# Mutations at the interface between an antibody Fv and a DUF2795 domain

## The surface under the antibody

The target was a DUF2795 domain-containing protein from Robbsia, and the binder was an antibody Fv whose heavy (H:) and light (L:) chains together covered two neighboring helices and the short loop between them. Structures here are computer models, and every reported effect on binding comes from a calculated interface score, not from an experiment. Residues are numbered sequentially along each chain as shown.

Target sequence: MATGFHADGQGKPDSMSANLQAALATVSFPANKDRVMDAARESGVSNDVLIALDGLPETDYADADALLHALG

Starting Fv: VH: QVQLQQPGAELVKPGASVKLSCKASGYTFTRDFIHWVKQRPGRGLEWIGRILPLIDYIKYNEKFKSKATLTVDKPSSTAYMQLSSLTSEDSAVYYCARETDDGGTRYFYWGQGTTLTVSS VL: QAVVTQESALTTSPGETVTLTCRSSTGAVTTSNYVNWVQEKPDHLFTGLIGGTSNRMPGVPARFSGSLIGDKAALTITGAQTEDEAIYFCALYINSLWVFGGGTKLTVL

In silico complex, binder last:
């Protein structure tokens, strides 16, 4: 039932998705979770998004799509 | 409503360590950042670091990286900052502050501060 | 290391409008710096006033407003009152750090 995007924000998935997308655009992949979290914080994602990112497996993500799919 | 309770004063000797506390109430402690800030007379405010308690997501100002250690006790809704190898340069007022994530706007709610005196 | 600069002191009178400014050494201040303004009154009483450049915190009087003016952040007190005599700090989010200005001592005579 995937739409190819993750809409689990605080009832404003477009805004949260845009900030996360902007953060991911600043990251040099492959990247680990810590780099992605720091970029996300800098880009102003919500604390709920940061908490969700912390739940990701500790591995290197090949690109933004791999990371977004891991978030669900 | 939101309260960050800090002890008013701590008196310690040079070379010792101290653990400053910040007990939070009136909000969900684990889901907002707690920041620590140092104030000396005539020196303004210096940001020490912050922690997101639920996930221990910690960032330090490089200046304080070897001086300060941030921890939390989630069950008691209490944040801690340990300062090590104290010198007179560490005598200051130390604040904790909650950064809320309220609708994309980030506000700070401040504790009352703890006056730390490092004196022989 | 980024430096945030404020006027060291300003004097105003009751009923006057006064504007405090906050400048960054790294460039123009923008909404991405999440400008915060904090009031300090005697005995280290800190009260948050403004977050996110222009958003008043709950309970903060309407005479306080935040804005960007040119390349600086600004706190404007429209119709200053004697109880507004205080030290005002700005804080800017720069490169994943919060950087405070040196504070402006506002005297209301």
């Amino acid at each position: 039932m995937a739409t190819g995007f993750h809409a689990d924000g605080q009832g404003k998935p477009d805004s949260m998705s845009a900030n996360l997308q902007a953060a991911l655009a600043t990251v040099s992949f492959p990247a680990n979770k810590d780099r992605v979290m720091d970029a996300a914080r800098e880009s102003g994602v919500s604390n709920d998004v940061l908490i969700a990112l912390d739940g990701l497996p500790e591995t290197d993500y090949a690109d933004a799509d791999a990371l977004l799919h891991a978030l669900g | 409503q939101v309260q960050l309770q800090q002890p008013g004063a701590e008196l310690v000797k040079p070379g010792a360590s101290v653990k400053l506390s910040c007990k939070a109430s009136g909000y969900t402690f684990t889901r907002d950042f707690i920041h620590w800030v140092k104030q000396r007379p005539g020196r303004g405010l210096e940001w020490i670091g912050r922690i997101l308690p639920l996930i221990d997501y910690i960032k330090y100002n490089e200046k304080f990286k070897s001086k300060a250690t941030l921890t939390v006790d989630k069950p008691s809704s209490t944040a801690y900052m340990q300062l090590s190898s104290l010198t007179s340069e560490d005598s200051a007022v130390y604040y904790c502050a909650r950064e809320t994530d309220d609708g994309g706007t980030r506000y700070f709610y401040w504790g009352q501060g703890t006056t730390l005196t490092v004196s022989s | 290391q980024a430096v945030v600069t404020q006027e060291s002191a300003l004097t105003t009178s009751p009923g006057e409008t006064v504007t405090l400014t906050c400048r960054s050494s790294t460039g123009a201040v923008t909404t991405s710096n999440y400008v915060n303004w904090v009031q300090e009154k005697p005995d280290h009483l800190f009260t948050g006033l403004i977050g996110g450049t222009s958003n008043r915190m709950p309970g903060v009087p309407a005479r306080f407003s935040g804005s960007l003016i040119g390349d600086k952040a600004a706190l404007t007190i429209t119709g200053a009152q004697t109880e507004d005599e205080a030290i005002y700090f700005c804080a800017l989010y720069i490169n994943s750090l919060w950087v405070f200005g040196g504070g402006t001592k506002l005297t209301v005579l």

The first target helix offered Met37, Asp38, Arg41 and Glu42, the loop offered Val45 and Ser46, and the second helix offered Asn47, Asp48, Leu50, Ile51 and Asp54. The surface was therefore mixed: several acids, a basic residue at Arg41, and nonpolar patches at Met37, Leu50 and Ile51.

In the starting model the heavy chain did most of the work. H:Arg31 formed a salt bridge with target Asp48, and its backbone hydrogen-bonded to Asn47. H:Asp32 also hydrogen-bonded to Asn47, while H:Phe33 packed against Arg41, Asn47 and Leu50. H:Leu54 and H:Ile55 lay on Ile51, with H:Ile55 also reaching Asp54. H:Tyr57 packed on Met37, Arg41 and Leu50 and hydrogen-bonded to Asp38 and to the backbone of Met37. H:Glu99 paired with Arg41, but H:Arg50 and H:Arg106 placed like charge near that same arginine. The light chain contributed mainly through L:Tyr93, which hydrogen-bonded to Arg41, and L:Ser96, which bonded to Glu42.

## L:S96N

This mutation exchanged one small polar side chain for a larger one in the third light-chain loop. L:Ser96 hydrogen-bonded to target Glu42 through both its backbone and its side chain.

The variant was predicted to bind better than the starting design and became the running best. L:Asn96 kept both bonds to Glu42, while H:Tyr57 no longer packed on Arg41. The listed contacts therefore do not explain the gain.

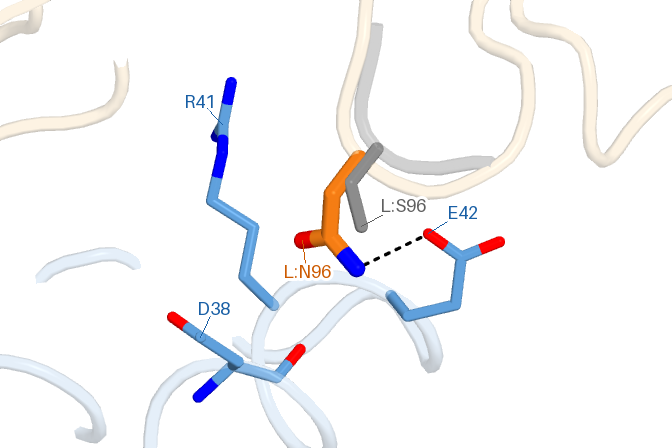
Close-up of L:S96N, with the old side chain in gray, the new one in orange, and target residues Asp38, Arg41 and Glu42 in blue. These views use one predicted model apiece and draw its polar contacts as dashes; the text goes by what most predictions agree on, which may be fewer bonds.

## L:Y34H

L:Tyr34, in the first light-chain loop, sat at the edge of the interface, with only marginal contact to target Gly44. The mutation replaced its phenol ring with the smaller, more polar imidazole of histidine.

The calculation ranked this variant lower, so L:Tyr34 was retained. L:His34 made only a slight contact with Glu42 in place of the one with Gly44. Such a small exchange gives no clear reason for the loss.

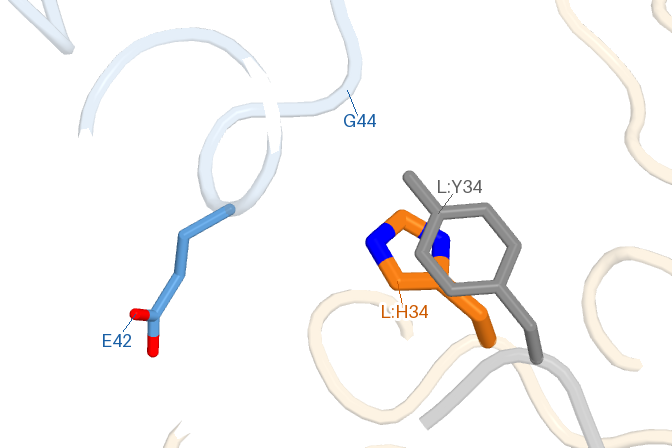
Close-up of L:Y34H, with target residues Glu42 and Gly44 drawn.

## H:D101N

H:Asp101, in the third heavy-chain loop, packed on target Ser46 and Asn47, and its side chain hydrogen-bonded to the backbone of Asn47. Asparagine has nearly the same size but no negative charge.

This variant was expected to be a weaker binder than the running best, which stayed unchanged. The antibody was modelled in a different pose, where H:Asn101 made only a glancing contact with Gly72. Loss of the charge may have contributed, but the shift of the whole pose makes a local explanation uncertain.

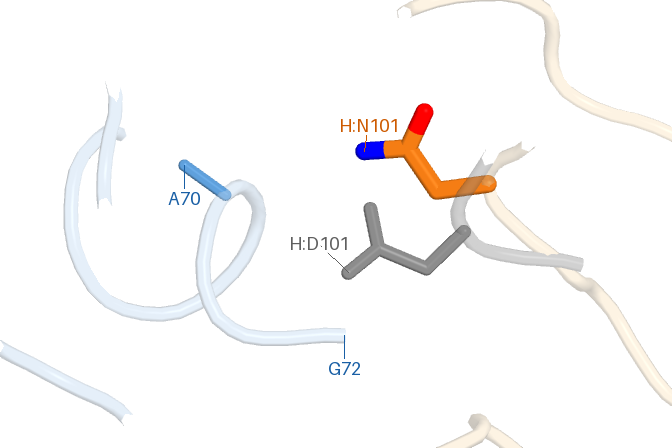
Close-up of H:D101N, with the old binder laid onto the new pose and target residues Ala70 and Gly72 drawn.

## H:D101H

The same aspartate, with its contacts to target Ser46 and Asn47 intact in the running best, was next replaced by histidine, a larger aromatic residue.

Again the calculation disfavored the change, and H:Asp101 stayed. The pose differed from that of the running best, and H:His101 packed on Gly72 and hydrogen-bonded to its backbone. These new contacts evidently did not make up for the original arrangement in the score, although the altered pose prevents a residue-by-residue account.

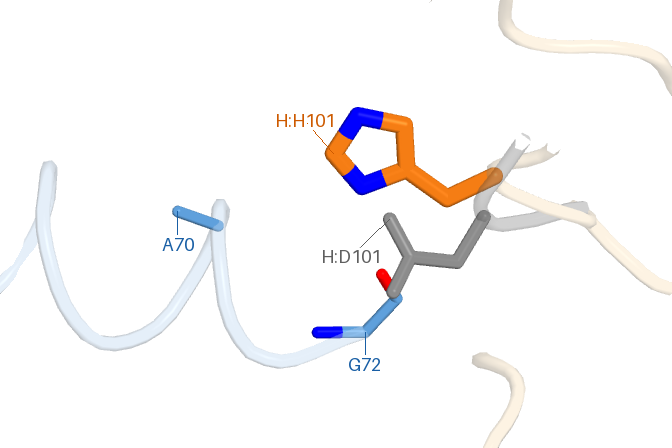
Close-up of H:D101H, with the old binder laid onto the new pose and target residues Ala70 and Gly72 drawn.

## H:E99W

H:Glu99, also in the third heavy-chain loop, formed a salt bridge with target Arg41. The mutation substituted a large, uncharged aromatic side chain for this acid.

A large predicted loss followed, and the running best was kept. The model gave no dependable placement of the antibody on the target, so no new contacts can be described. A likely reason is that tryptophan cannot supply the negative charge that had paired with Arg41.

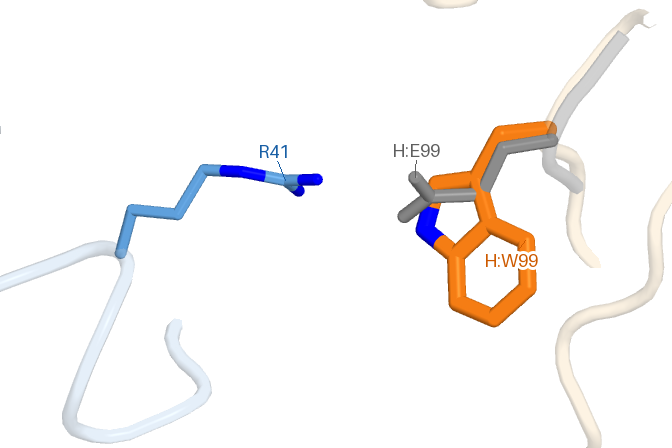
Close-up of H:E99W, with the variant laid onto the earlier design's pose and target residue Arg41 drawn.

## H:I55M, H:E99R and H:D101Q

Three heavy-chain mutations were made together. H:Ile55 packed on target Ile51 and Asp54, H:Glu99 formed its salt bridge with Arg41, and H:Asp101 contacted Ser46 and Asn47. The replacements were a flexible nonpolar side chain, a positive charge and a longer neutral amide, respectively.

The combination ranked far lower than the running best and was not carried forward. Its binding pose could not be assigned with confidence, leaving no reliable contacts to compare. Putting arginine opposite Arg41 would be expected to replace attraction with repulsion, but the separate contributions of the three mutations remain unknown.

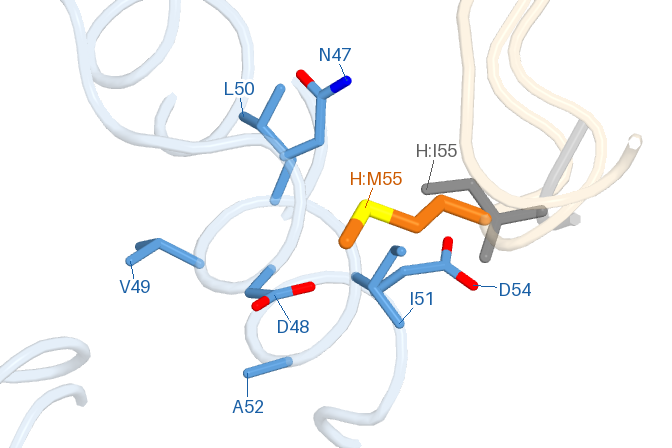
Close-up of H:I55M, with the variant laid onto the earlier design's pose and target residues Asn47, Asp48, Val49, Leu50, Ile51, Ala52 and Asp54 drawn.

## H:F33Y

H:Phe33, in the first heavy-chain loop, packed on target Arg41, Asn47 and Leu50. Tyrosine preserved the aromatic ring and added a hydroxyl group.

Despite the modest chemical change, the variant was predicted to bind much worse, and H:Phe33 was retained. No trustworthy pose emerged from the model. The added polarity may have been poorly suited to this packed position, but without a reliable interface that remains a tentative inference.

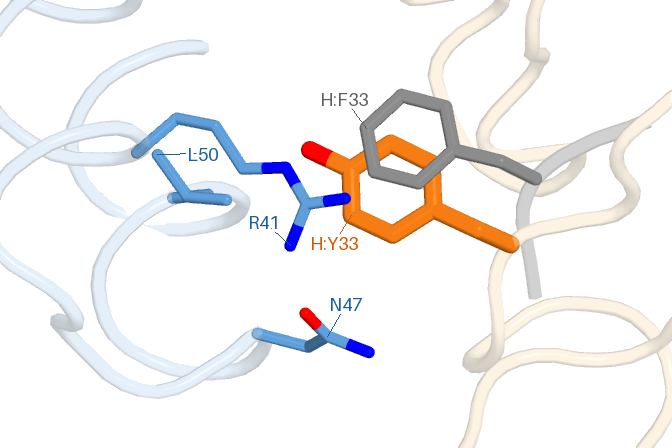
Close-up of H:F33Y, with target residues Arg41, Asn47 and Leu50 drawn.

## H:F33Q

At the same position, glutamine removed the aromatic ring altogether and introduced a polar amide. The residue it replaced still packed on target Arg41, Asn47 and Leu50.

This variant, too, ranked below the running best, and phenylalanine stayed. H:Gln33 hydrogen-bonded to Asn47, H:Leu52 packed on Asn47 and Leu50, and H:Asp101 gained a salt bridge with Arg41. H:Arg50 also no longer crowded Arg41 with like charge, but L:Tyr93 lost its hydrogen bond there. The lost aromatic packing probably outweighed the new contacts.

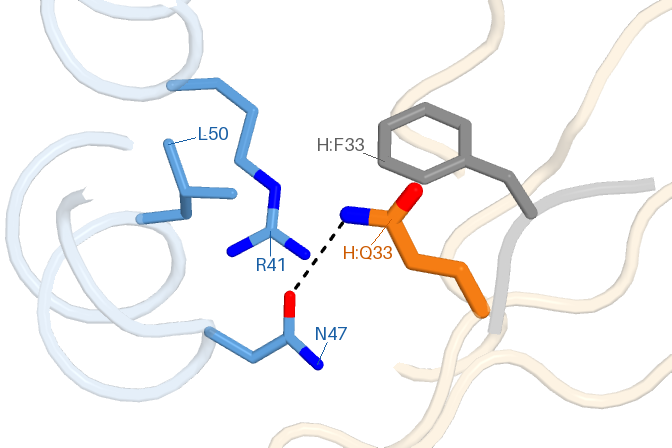
Close-up of H:F33Q, with target residues Arg41, Asn47 and Leu50 drawn.

## H:Y57P

In the running best, H:Tyr57 packed on target Met37 and Leu50, and its side chain hydrogen-bonded to Asp38 and to the backbone of Met37 and Asp38. Proline replaced this aromatic residue in the second heavy-chain loop.

The calculation strongly disfavored the variant, so the tyrosine remained. The model did not settle on a credible interface. Proline has neither an aromatic ring nor a hydroxyl group, which plausibly accounts for much of the predicted loss.

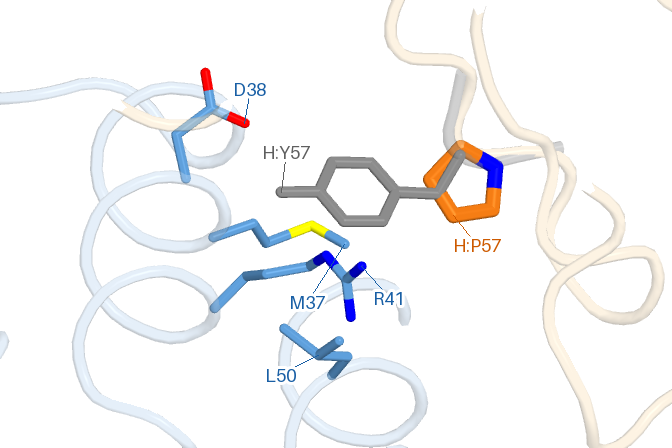
Close-up of H:Y57P, with the variant laid onto the earlier design's pose and target residues Met37, Asp38, Arg41 and Leu50 drawn.

## H:Y57W, H:R106F and L:Y34H

This variant combined three mutations. H:Tyr57 had the contacts just described, H:Arg106 lay near target Arg41 with the same charge, and L:Tyr34 made its marginal contact with Gly44. Tryptophan enlarged the aromatic surface at the first position, phenylalanine removed the positive charge at the second, and histidine returned at the third.

The combination was predicted to bind better and became the running best. H:Trp57 packed on Met37, Asp38, Arg41 and Leu50 and hydrogen-bonded to Asp34. H:Phe106 packed on Gly44, while the L:His34 side chain hydrogen-bonded to the backbone of Glu42. H:Lys59 gained a salt bridge with Asp34, and L:Asn96 exchanged its bonds to Glu42 for packing on Asp38. Broader aromatic packing and relief of like charge are plausible contributors, but the gain cannot be assigned to any one mutation.

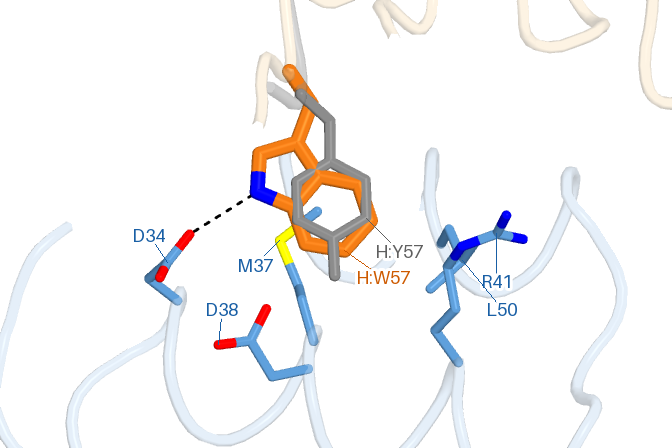
Close-up of H:Y57W, with target residues Asp34, Met37, Asp38, Arg41 and Leu50 drawn.

## H:D101N in the updated design

The neutral amide was tried again at position 101, now alongside H:Trp57, H:Phe106 and L:His34. Before the change, H:Asp101 packed on target Ser46 and hydrogen-bonded to the backbone of Asn47.

This time the variant ranked higher and became the running best. The H:Asn101 side chain hydrogen-bonded to the backbone of Gly44 and Val45, in the loop. These bonds may help explain the gain. The same mutation had been disfavored earlier, so its value evidently depended on the surrounding design; which of the three intervening mutations mattered is unresolved.

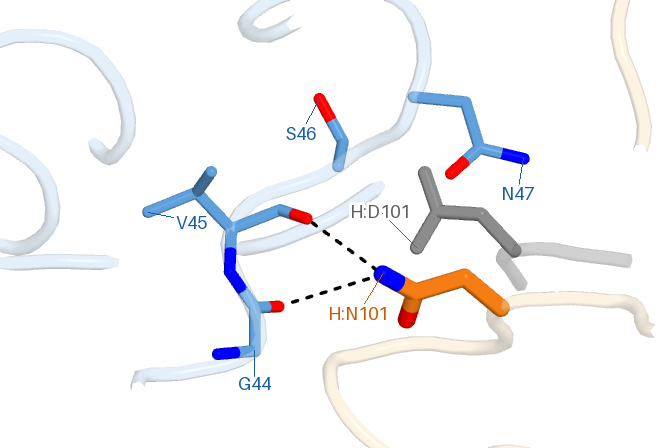
Close-up of H:D101N, with target residues Gly44, Val45, Ser46 and Asn47 drawn.

## H:T28N, L:H34R and L:N96S

Another set of three mutations followed. H:Thr28 had no steady contact with the target, L:His34 hydrogen-bonded to the backbone of Glu42, and L:Asn96 packed on Asp38. The last mutation restored the original serine.

The calculation found essentially no difference, and the running best was left as it was. H:Asn28 still lacked a steady contact. L:Arg34 hydrogen-bonded to the backbone of Arg41 and Glu42, but also placed like charge near Arg41. L:Ser96 and L:Tyr93 gained hydrogen bonds to Glu42, whereas H:Trp57 lost its bond to Asp34 and H:Lys59 lost salt bridges with Asp34 and Asp38. Gains and losses may have offset one another.

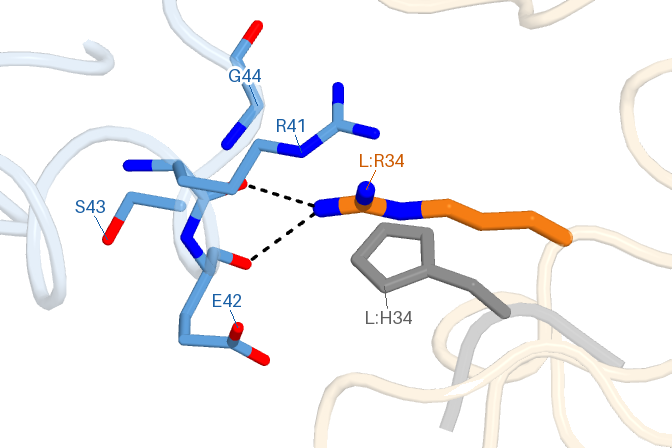
Close-up of L:H34R, with target residues Arg41, Glu42, Ser43 and Gly44 drawn.

## H:I55A, L:Y93K and L:N96Y

Here one nonpolar side chain was shortened and two light-chain residues were changed. H:Ile55 packed on target Ile51 and Asp54. L:Tyr93 packed on Arg41 and Glu42 and hydrogen-bonded to Arg41, while L:Asn96 packed on Asp38.

A large predicted loss resulted, and none of the mutations was kept. H:Ala55 still met Asp54 but no longer packed on Ile51. L:Lys93 paired with Glu42, yet brought like charge close to Arg41, and L:Tyr96 packed on Asp38 and Glu42. Elsewhere, H:Asn101 lost its bond to Gly44, H:Phe106 its packing on Gly44, and L:His34 its bond to Glu42. Reduced nonpolar contact and added repulsion could both have contributed, but their shares cannot be separated.

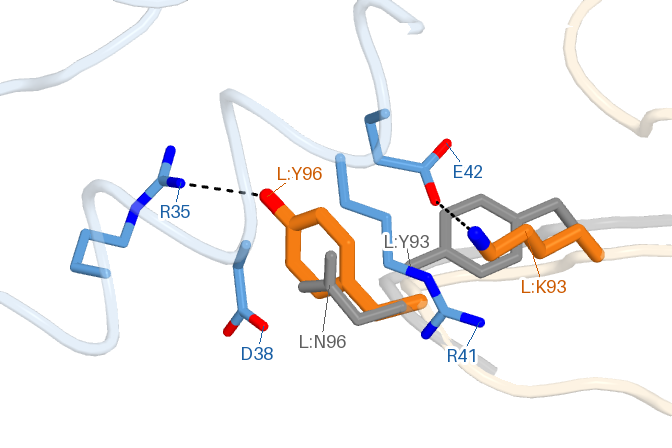
Close-up of L:Y93K and L:N96Y, with target residues Arg35, Asp38, Arg41 and Glu42 drawn.

## H:K59R

H:Lys59, in the second heavy-chain loop, formed salt bridges with target Asp34 and Asp38. Arginine kept the positive charge on a different side chain.

The predicted binding was practically unchanged, so lysine stayed in the running best. H:Arg59 retained both salt bridges, consistent with positive charge being the main shared feature at this position.

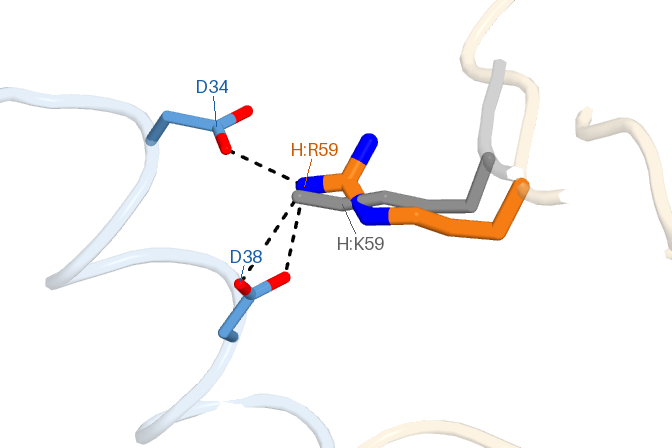
Close-up of H:K59R, with target residues Asp34 and Asp38 drawn.

## H:L54F

H:Leu54 packed on target Ile51. Phenylalanine offered a larger, aromatic surface at the same nonpolar contact.

The variant came out level with the running best, and leucine was retained. H:Phe54 also packed on Ile51, suggesting that either nonpolar side chain could serve here.

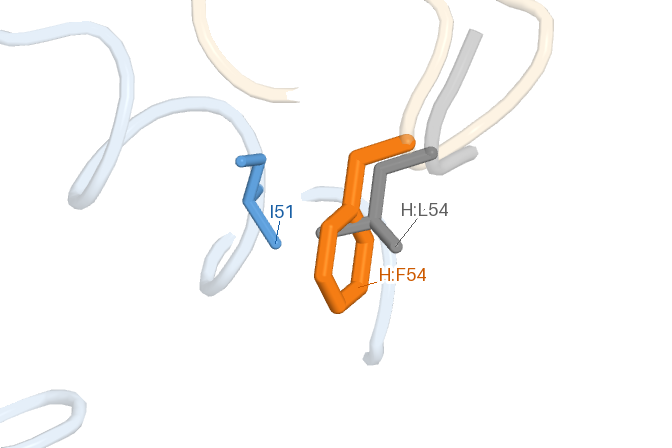
Close-up of H:L54F, with target residue Ile51 drawn.

## The overall best design

The overall best was the running best established by H:D101N in the updated design. It carried H:Y57W, H:D101N, H:R106F, L:Y34H and L:S96N, and was predicted to bind far better than the starting Fv, with a confidently modelled interface.

Final Fv: VH: QVQLQQPGAELVKPGASVKLSCKASGYTFTRDFIHWVKQRPGRGLEWIGRILPLIDWIKYNEKFKSKATLTVDKPSSTAYMQLSSLTSEDSAVYYCARETNDGGTFYFYWGQGTTLTVSS VL: QAVVTQESALTTSPGETVTLTCRSSTGAVTTSNHVNWVQEKPDHLFTGLIGGTSNRMPGVPARFSGSLIGDKAALTITGAQTEDEAIYFCALYINNLWVFGGGTKLTVL

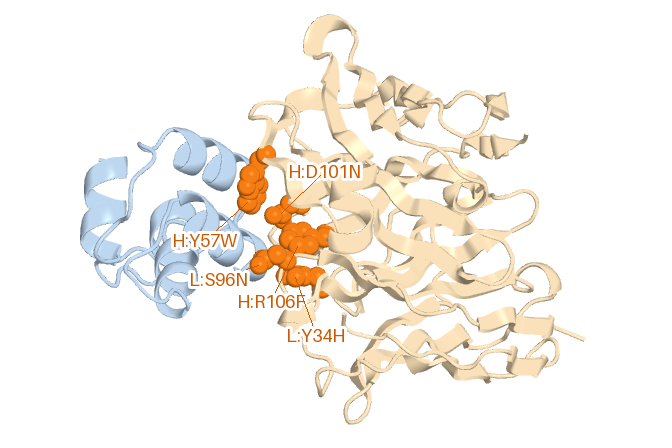
The whole final complex, with the target in pale blue, the binder in pale orange, and side chains that differ from the start shown as orange spheres.

## What this target wants from a binder

The predictions favored a heavy chain that combined nonpolar packing with well-placed charge. At H:33, phenylalanine was preferred to both tyrosine and glutamine against Arg41, Asn47 and Leu50. At H:57, a broad aromatic residue suited Met37, Asp38, Arg41 and Leu50; proline was strongly disfavored, while tryptophan's benefit was seen only in combination. Leucine and phenylalanine performed alike at H:54 over Ile51. Isoleucine was the safer choice at H:55, although methionine and alanine were tested there only within larger sets.

Charge needed to follow the target's own pattern. An acid at H:99 was favored opposite Arg41, and either lysine or arginine at H:59 served Asp34 and Asp38. Extra positive charge near Arg41 deserves caution: replacing H:Arg106 with phenylalanine accompanied a gain, and L:Y93K accompanied a large loss, but neither was tested alone. H:Arg31 paired with Asp48 throughout the main designs, yet its importance was never probed by mutation.

The remaining positions depended more on context. Asparagine at H:101 was favored only after other parts of the interface had changed, when it could bond to the loop backbone at Gly44 and Val45. Histidine at L:34 was unfavorable alone but present in a better combination. Asparagine at L:96 gave a predicted gain in the starting design, yet a later set that restored serine scored about the same. For these positions, the predictions favor testing a mutation again whenever its neighbors change.